The target is a deazaflavin-dependent oxidoreductase of the nitroreductase family, from a Thermoleophilaceae bacterium. The site is a stretch of loops and strands, bordered by helices, that offers both hydrophobic side chains and backbone available for hydrogen bonding.

Target sequence: MEGPLPEVDPASFSSPFVQRMTKVAMSKPGTWFYMNVGARIDPFLMRVSRGRVDSGLGLMPVCVLTVKGAKSGIERRIQLVYFTDDGDPILMASSFGRPKHPAWYHNVKAASSVSLEAGGRSGRYRAVETEGAERERLYELAKQIYAGYGIYEQRASAVGRTVPVLRMK

The binder is a 118-residue nanobody, starting from: QVQLQESGGGLVQAGGSLRLSCAASGSTSSIVAMGWYRQAPGKEREFVAAIRSNGITNYADSVKGRFTISRDNAKNTVYLQMNSLKPEDTAVYYCAVLTIDENVTSYWGQGTQVTVSS

Structure prediction before any mutation:
């Protein structure tokens, strides 16, 4: 189904209210469908379970990025954490804090548009790399979803890499 | 890579209790959430309970107040204490683990049968 990705407020992951709202979202039929369509963990398990593998476990806001490899031309599907800011999906190219940016970041920057899917919805987006105060604000929001992004930031900084934060328009 | 080993399933009378365990091994430092789903015969797999690395928990309405999820970080093991069991809780229970590295990755156990007799 085409449409904007579901809204994800990072602040909702740091409060007791988060538990209530997450439970509601996880009980919806649309959430079940999204989870089963977006996950490709084990082909045998997918056949047995009819594709009911949940990539986000209902606790993490995830989307599926579809993008062609810049060198290979091969289409790749990648599960990523996302949240929204002013309705735009935000992606972090943290790569566990490793010295190099992840391959998907380079592929997204090379593409004129890419596909994002979440919650049974999909759309085409163009990546805009954020900088300065906007990047800093968005990265702090990402830490509310998962504090480990702070560790990744420190690791990347130690080797001279700034973790890219992409606004998807 | 993460490998999951589930245990603790079995047959129990209604009103009884069971405790499920799921031990994760391998590349466990990137685990951000662990949890349980279940699937009854002829039904869709449904969420039961989950716990994040920061300790926040979530439960399905059908098990809230009866089931308790907990985690032993030193052992990378998640537990599901199931009390006041009902025949409706009969299902295969699957451990699930979410990791964040370059990508988000889900890992699933093979499942353990829980049967609640009336």
């Amino acid at each position: 189904m085409e449409g904007p990705l579901p809204e994800v407020d990072p602040a909702s992951f740091s409060s007791p209210f988060v538990q209530r709202m997450t439970k509601v979202a996880m009980s919806k039929p649309g959430t079940w469908f999204y989870m089963n369509v977006g996950a490709r963990i084990d082909p045998f398990l997918m056949r047995v379970s009819r594709g009911r593998v949940d990539s986000g476990l209902g606790l993490m806001p995830v989307c599926v990025l579809t993008v062609k490899g810049a060198k290979s031309g091969i289409e790749r599907r990648i599960q990523l954490v996302y949240f929204t800011d002013d309705g735009d999906p935000i992606l972090m190219a943290s790569s566990f804090g490793r010295p190099k940016h992840p391959a998907w970041y380079h592929n997204v920057k090379a593409a004129s548009s890419v596909s994002l899917e979440a919650g049974g919805r999909s759309g085409r987006y163009r990546a805009v790399e954020t900088e300065g105060a906007e990047r800093e604000r968005l990265y702090e929001l990402a830490k509310q979803i998962y504090a480990g992004y702070g560790i990744y930031e420190q690791r990347a900084s130690a080797v001279g890499r700034t973790v890219p934060v992409l606004r998807m328009k | 890579q993460v490998q999951l080993q589930e245990s603790g399933g079995g047959l129990v009378q209604a009103g009884g209790s069971l405790r499920l365990s799921c031990a994760a091994s391998g590349s466990t430092s990137s685990i951000v959430a662990m949890g349980w789903y279940r699937q009854a015969p002829g039904k869709e797999r449904e969420f039961v309970a989950a716990i994040r690395s920061n300790g926040i928990t979530n439960y399905a309405d059908s098990v809230k107040g009866r089931f308790t999820i907990s985690r032993d970080n030193a052992k990378n093991t998640v537990y599901l204490q199931m009390n006041s069991l009902k025949p409706e809780d009969t299902a295969v229970y699957y451990c699930a683990v979410l990791t964040i590295d370059e990508n988000v990755t889900s890992y699933w156990g093979q499942g353990t049968q829980v049967t609640v007799s009336s």

Numbering runs sequentially along each chain and follows no antibody scheme. Nothing here is measured; every structure and every effect on binding is a prediction.

At the start, binder Y37, A96, L98 and W108 gather around target L57, while binder A50 and R52 lie against L59 in the same target loop. In CDR3, V104 pairs its backbone with target Q79 and rests its side chain among V62, L80 and V81. Each candidate makes its swaps on the template, meaning the best design so far.

## Candidate 1: D101→N

For D101→N, the model returns essentially unaltered binding. This CDR3 aspartate forms a salt bridge with target R98, whereas the neutral asparagine lies against target F96 in an adjusted pose. Either the bridge is worth little or the new contact makes up for it. The starting design remains the template.

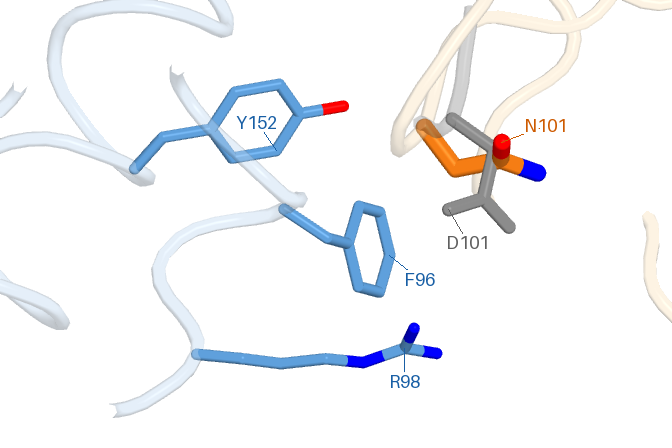
D101→N with target F96, R98 and Y152, showing the old side chain in gray, the new one in orange and target residues in blue. Each close-up shows one of several predicted models, with close polar atoms joined by dashes; the text goes by what most predictions agree on, which may be fewer bonds.

## Candidate 2: S29→D

S29→D is expected to leave binding about as it is. The CDR1 serine only grazes target F96, and the aspartate finds no lasting partner. Binder N58 and W108 lose their contacts with target K23 and V53, respectively, apparently at little cost. The swap is not kept.

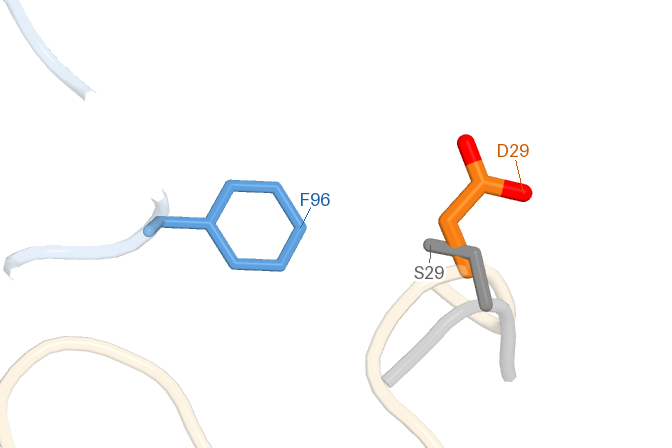
S29→D beside target F96.

## Candidate 3: N103→I + S106→Q

When N103→I + S106→Q is modeled, the complex is destabilized. In the template's CDR3, N103 rests on target I78 and S106 hydrogen-bonds to the backbone of target S55. The longer glutamine may not fit where serine does, but the candidate cannot be placed reliably and neither swap is tested alone. Both are dropped.

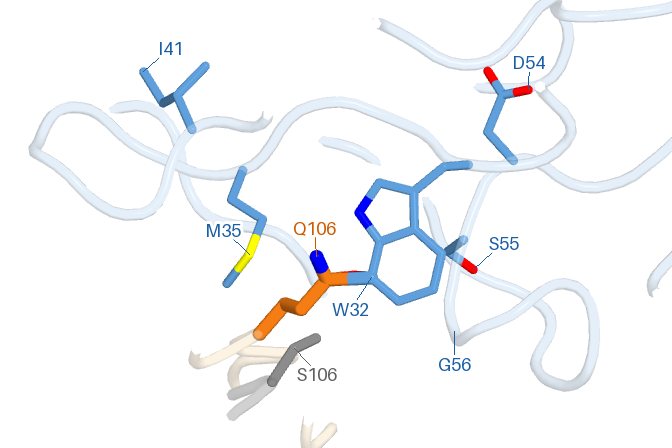
S106→Q among target W32, M35, I41, D54, S55 and G56.

## Candidate 4: R52→W + V104→N

With R52→W + V104→N, predicted binding goes down. Binder R52, in CDR2, lies on target L59 and hydrogen-bonds to the I145 backbone, while V104 occupies the hydrophobic patch on the target's strands. No dependable pose emerges. A rigid indole in place of arginine, or a polar amide in that patch, could each be responsible. The template stands.

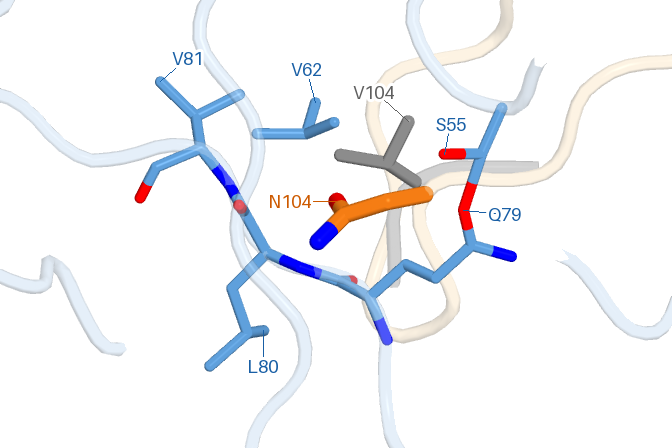
V104→N laid onto the template's pose, with target V62, Q79, L80 and V81.

## Candidate 5: I56→Y

The model's verdict on I56→Y is little change in binding. The CDR2 isoleucine contacts target Q19; the tyrosine instead reaches S14 and S15, hydrogen-bonding to the S15 backbone. The nanobody moves, and its N58 leaves target K23. This looks like an even trade, and isoleucine stays.

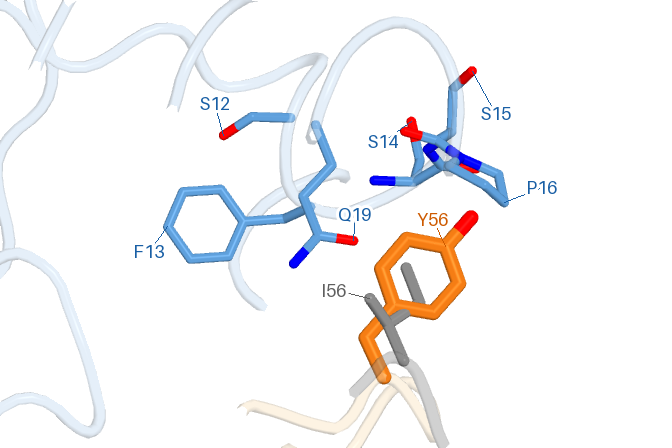
I56→Y with target S12 through P16 and Q19.

## Candidate 6: Y59→L

Y59→L is expected to make no real difference to binding. The tyrosine, at the end of CDR2, only brushes target K23, and leucine holds no steady contact. As the binder resettles, N58 and W108 again give up target K23 and V53, which suggests those contacts are dispensable. The template is unchanged.

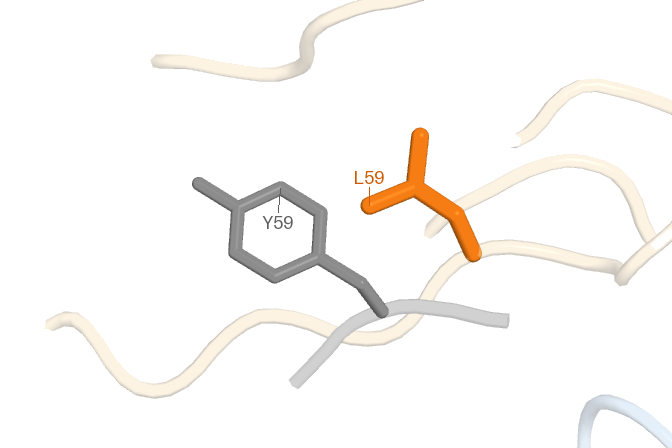
Y59→L, with no target residue near enough to draw.

## Candidate 7: Y59→W + L98→Y

Modeling Y59→W + L98→Y gives a less stable complex. Binder Y59 is peripheral, but L98 in CDR3 fits against target G56, L57 and M60. A larger, more polar tyrosine could crowd that loop, although with paired swaps and no trustworthy pose this is only an inference. Neither is carried forward.

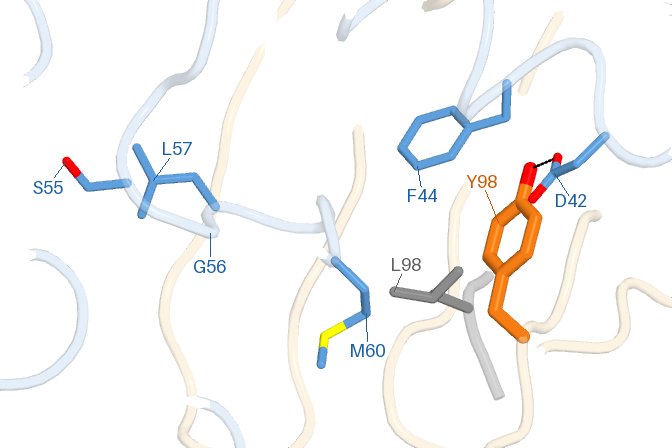
L98→Y near target D42, F44, G56, L57 and M60.

## Candidate 8: S29→T + T57→D

With S29→T + T57→D, computed binding stays put. In CDR1, threonine skims target F96 just as serine does. In CDR2, position 57 exchanges a backbone hydrogen bond to target Q19 for one to K23, and adds a salt bridge to that lysine. The charge pair may barely repay the cost of shedding water. The template is retained.

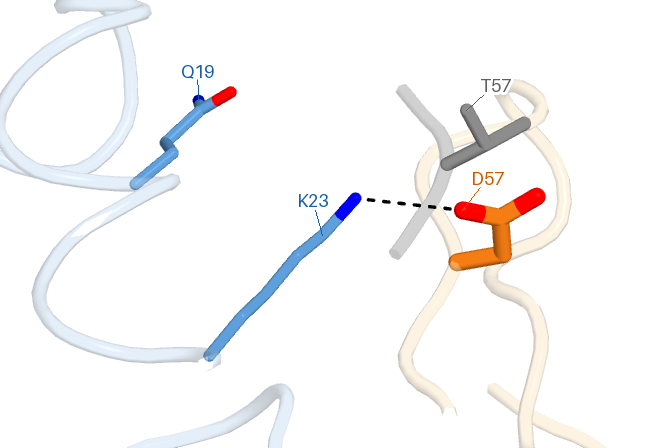
T57→D with target Q19 and K23.

## Candidate 9: I56→F + V104→Q

For I56→F + V104→Q, the model reports impaired binding. The swaps replace the isoleucine on target Q19 and the valine among V62, L80 and V81, and the resulting pose is too uncertain to read. Since position 56 tolerates tyrosine, suspicion falls on another polar amide at 104, though that swap is not isolated. Both are discarded.

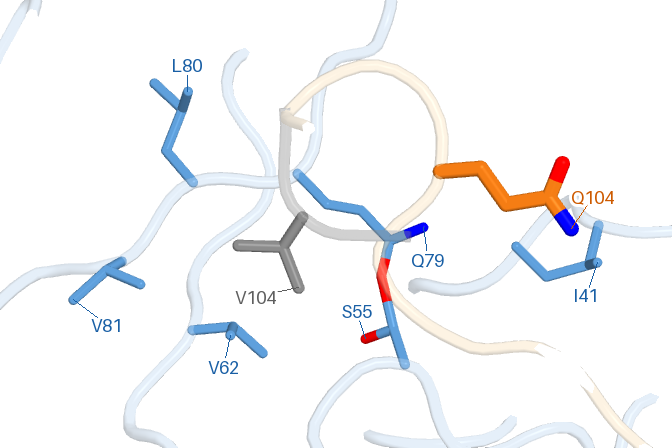
V104→Q laid onto the template's pose, with target I41, S55, V62, Q79, L80 and V81.

## Candidate 10: S53→D

S53→D is expected to improve binding greatly. Its own contacts do not explain why, since serine and aspartate alike only graze target Y146. The binder does reposition: in CDR2, R52 gains target M60, N54 hydrogen-bonds to the target F13 backbone and I56 meets F13, while N58 leaves target K23. The aspartate may therefore act through how CDR2 sits. This candidate becomes the template.

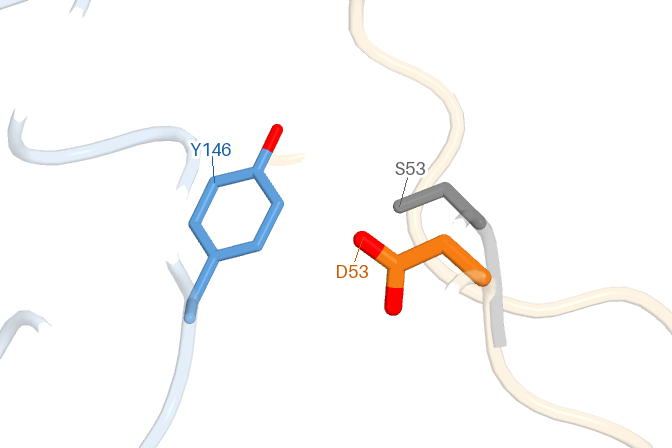
S53→D beside target Y146.

## Candidate 11: D53→A

When D53→A is modeled, the complex is strongly destabilized. Alanine loses even the light touch on target Y146. In the altered pose, binder R52 trades target M60 for F13, A50 leaves target L57, and I56 leaves target Q19. With both serine and alanine far behind aspartate, the carboxylate itself seems to matter. D53 stays.

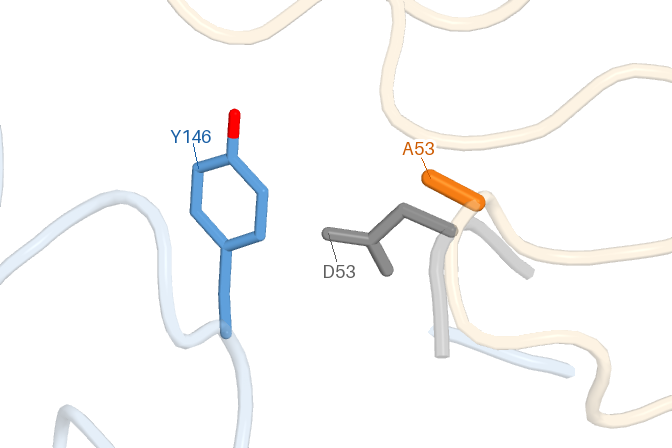
D53→A beside target Y146.

## Candidate 12: R52→H

With R52→H, predicted binding falls sharply. Histidine keeps the hydrogen bond to the target I145 backbone but loses arginine's packing against L59 and M60. Binder I56 also slips off target S15 and P16. The hydrogen bond alone appears insufficient, and arginine's long side chain probably serves to cover the hydrophobic loop. The template keeps R52.

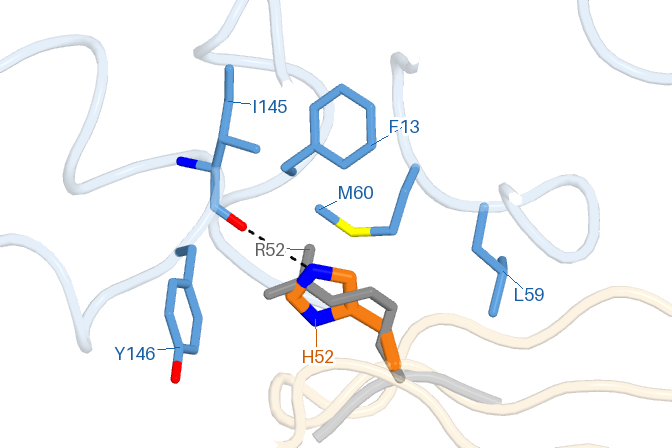
R52→H with target F13, L59, M60, I145 and Y146.

## Candidate 13: A96→I + S106→Y

For A96→I + S106→Y, the model returns improved binding. In the current template these small CDR3 residues hardly reach the target, with A96 near L57 and S106 near N36 and V37. Isoleucine now sits against target L57. Tyrosine lies across target D54, L57 and Q79, hydrogen-bonding to Q79 and the G56 backbone.

As the binder settles, its Y37 and N58 gain hydrogen bonds to the backbones of target R52 and L57, respectively, while I56 leaves target S15 and Q19. Better filling around L57 is a plausible cause, though the credit cannot be divided. Both swaps enter the template.

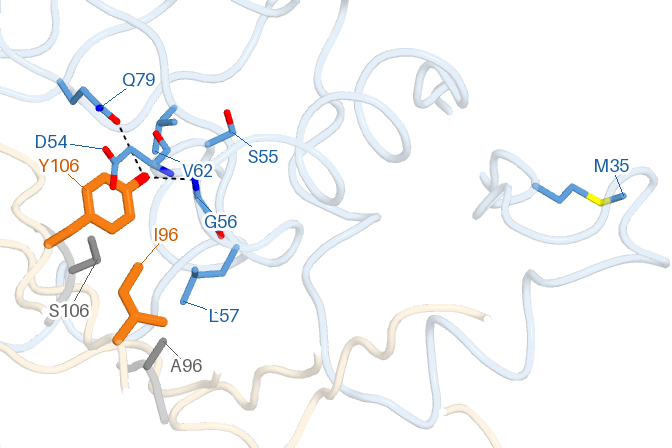
A96→I + S106→Y with target D54, G56, L57 and Q79.

## Candidate 14: N54→D + T99→R

N54→D + T99→R is expected to strengthen binding. The swapped residues offer no clear reason. Binder position 54 goes from skimming target F13, S14 and P16 to skimming M21. In CDR3, T99 has no stable partner, and the arginine comes close to target R98, a like charge.

The gain may be indirect. In the new pose, binder R52 hydrogen-bonds to the target L59 backbone and D53 to target Y146, although I100 loses target Y146 and Y152, and E102 loses target S95. The pair is carried forward together.

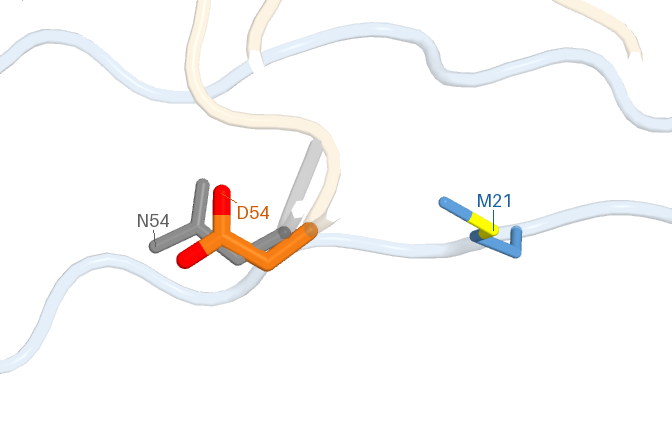
N54→D near target M21, with the previous binder laid onto the new pose.

## Candidate 15: G55→I + Y106→R

Modeling G55→I + Y106→R gives a much less stable complex. The CDR2 glycine lightly touches target Q19 and M21, while isoleucine finds no lasting contact. Arginine at 106 still hydrogen-bonds to target Q79 and engages target D54, but gives up the packing on L57 and Q79 and the bond to G56. Binder D53 also loses target Y146, even as I100 regains it and E102 returns to target S95. Losing either the aromatic ring or glycine's backbone freedom could explain the drop. Neither swap is kept.

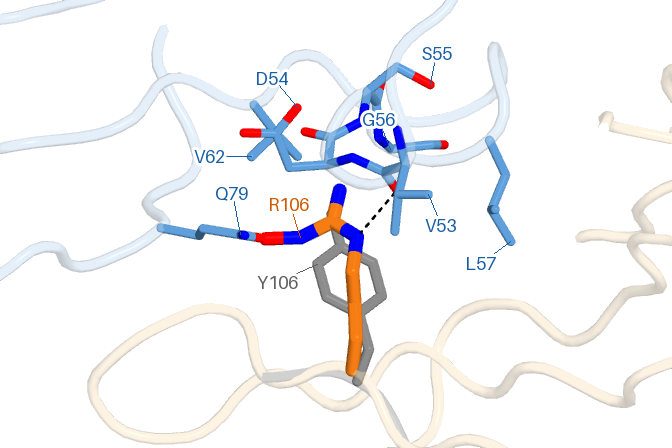
Y106→R with target D54, G56, L57 and Q79.

## What the target asks of a binder

The best design is candidate 14, which carries S53→D + N54→D + A96→I + T99→R + S106→Y. It is predicted to bind far better than the start, and its interface is modeled with confidence.

Final sequence: QVQLQESGGGLVQAGGSLRLSCAASGSTSSIVAMGWYRQAPGKEREFVAAIRDDGITNYADSVKGRFTISRDNAKNTVYLQMNSLKPEDTAVYYCIVLRIDENVTYYWGQGTQVTVSS

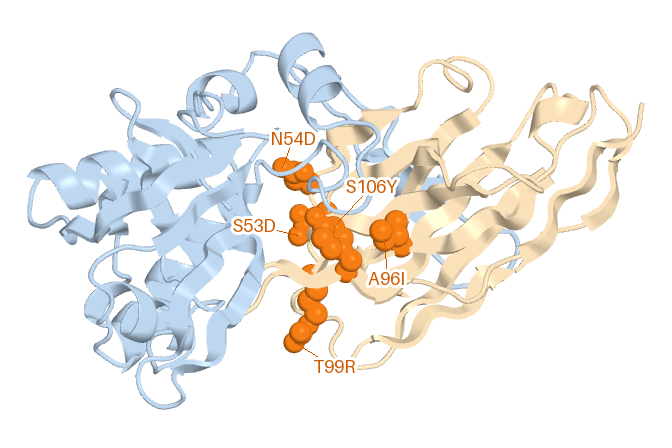
The whole final complex, with the target in pale blue, the binder in pale orange and side chains that differ from the start as orange spheres.

The predictions favor a binder that surrounds the target's G56 to M60 loop with hydrophobic surface and hydrogen-bonds to its backbone. Binder Y37, A50, I96, L98 and Y106 enclose L57, with Y106 also bridging to target Q79. Next to it, a compact hydrophobe such as V104 appears to suit the strand patch. In CDR2, the clearest preferences are arginine at 52, spanning target L59, M60 and I145, and aspartate at 53, beside target Y146. Binder D54 and R99 are supported only as a pair, as are I96 and Y106.

The predictions argue against histidine at 52 and against removing the carboxylate at 53. Less certainly, because the swaps come in pairs, they disfavor polar amides at 104, tyrosine at 98, and glutamine or arginine at 106. Swaps at binder 29, 56, 57, 59 and 101 bring no predicted gain, even when they add a hydrogen bond or salt bridge.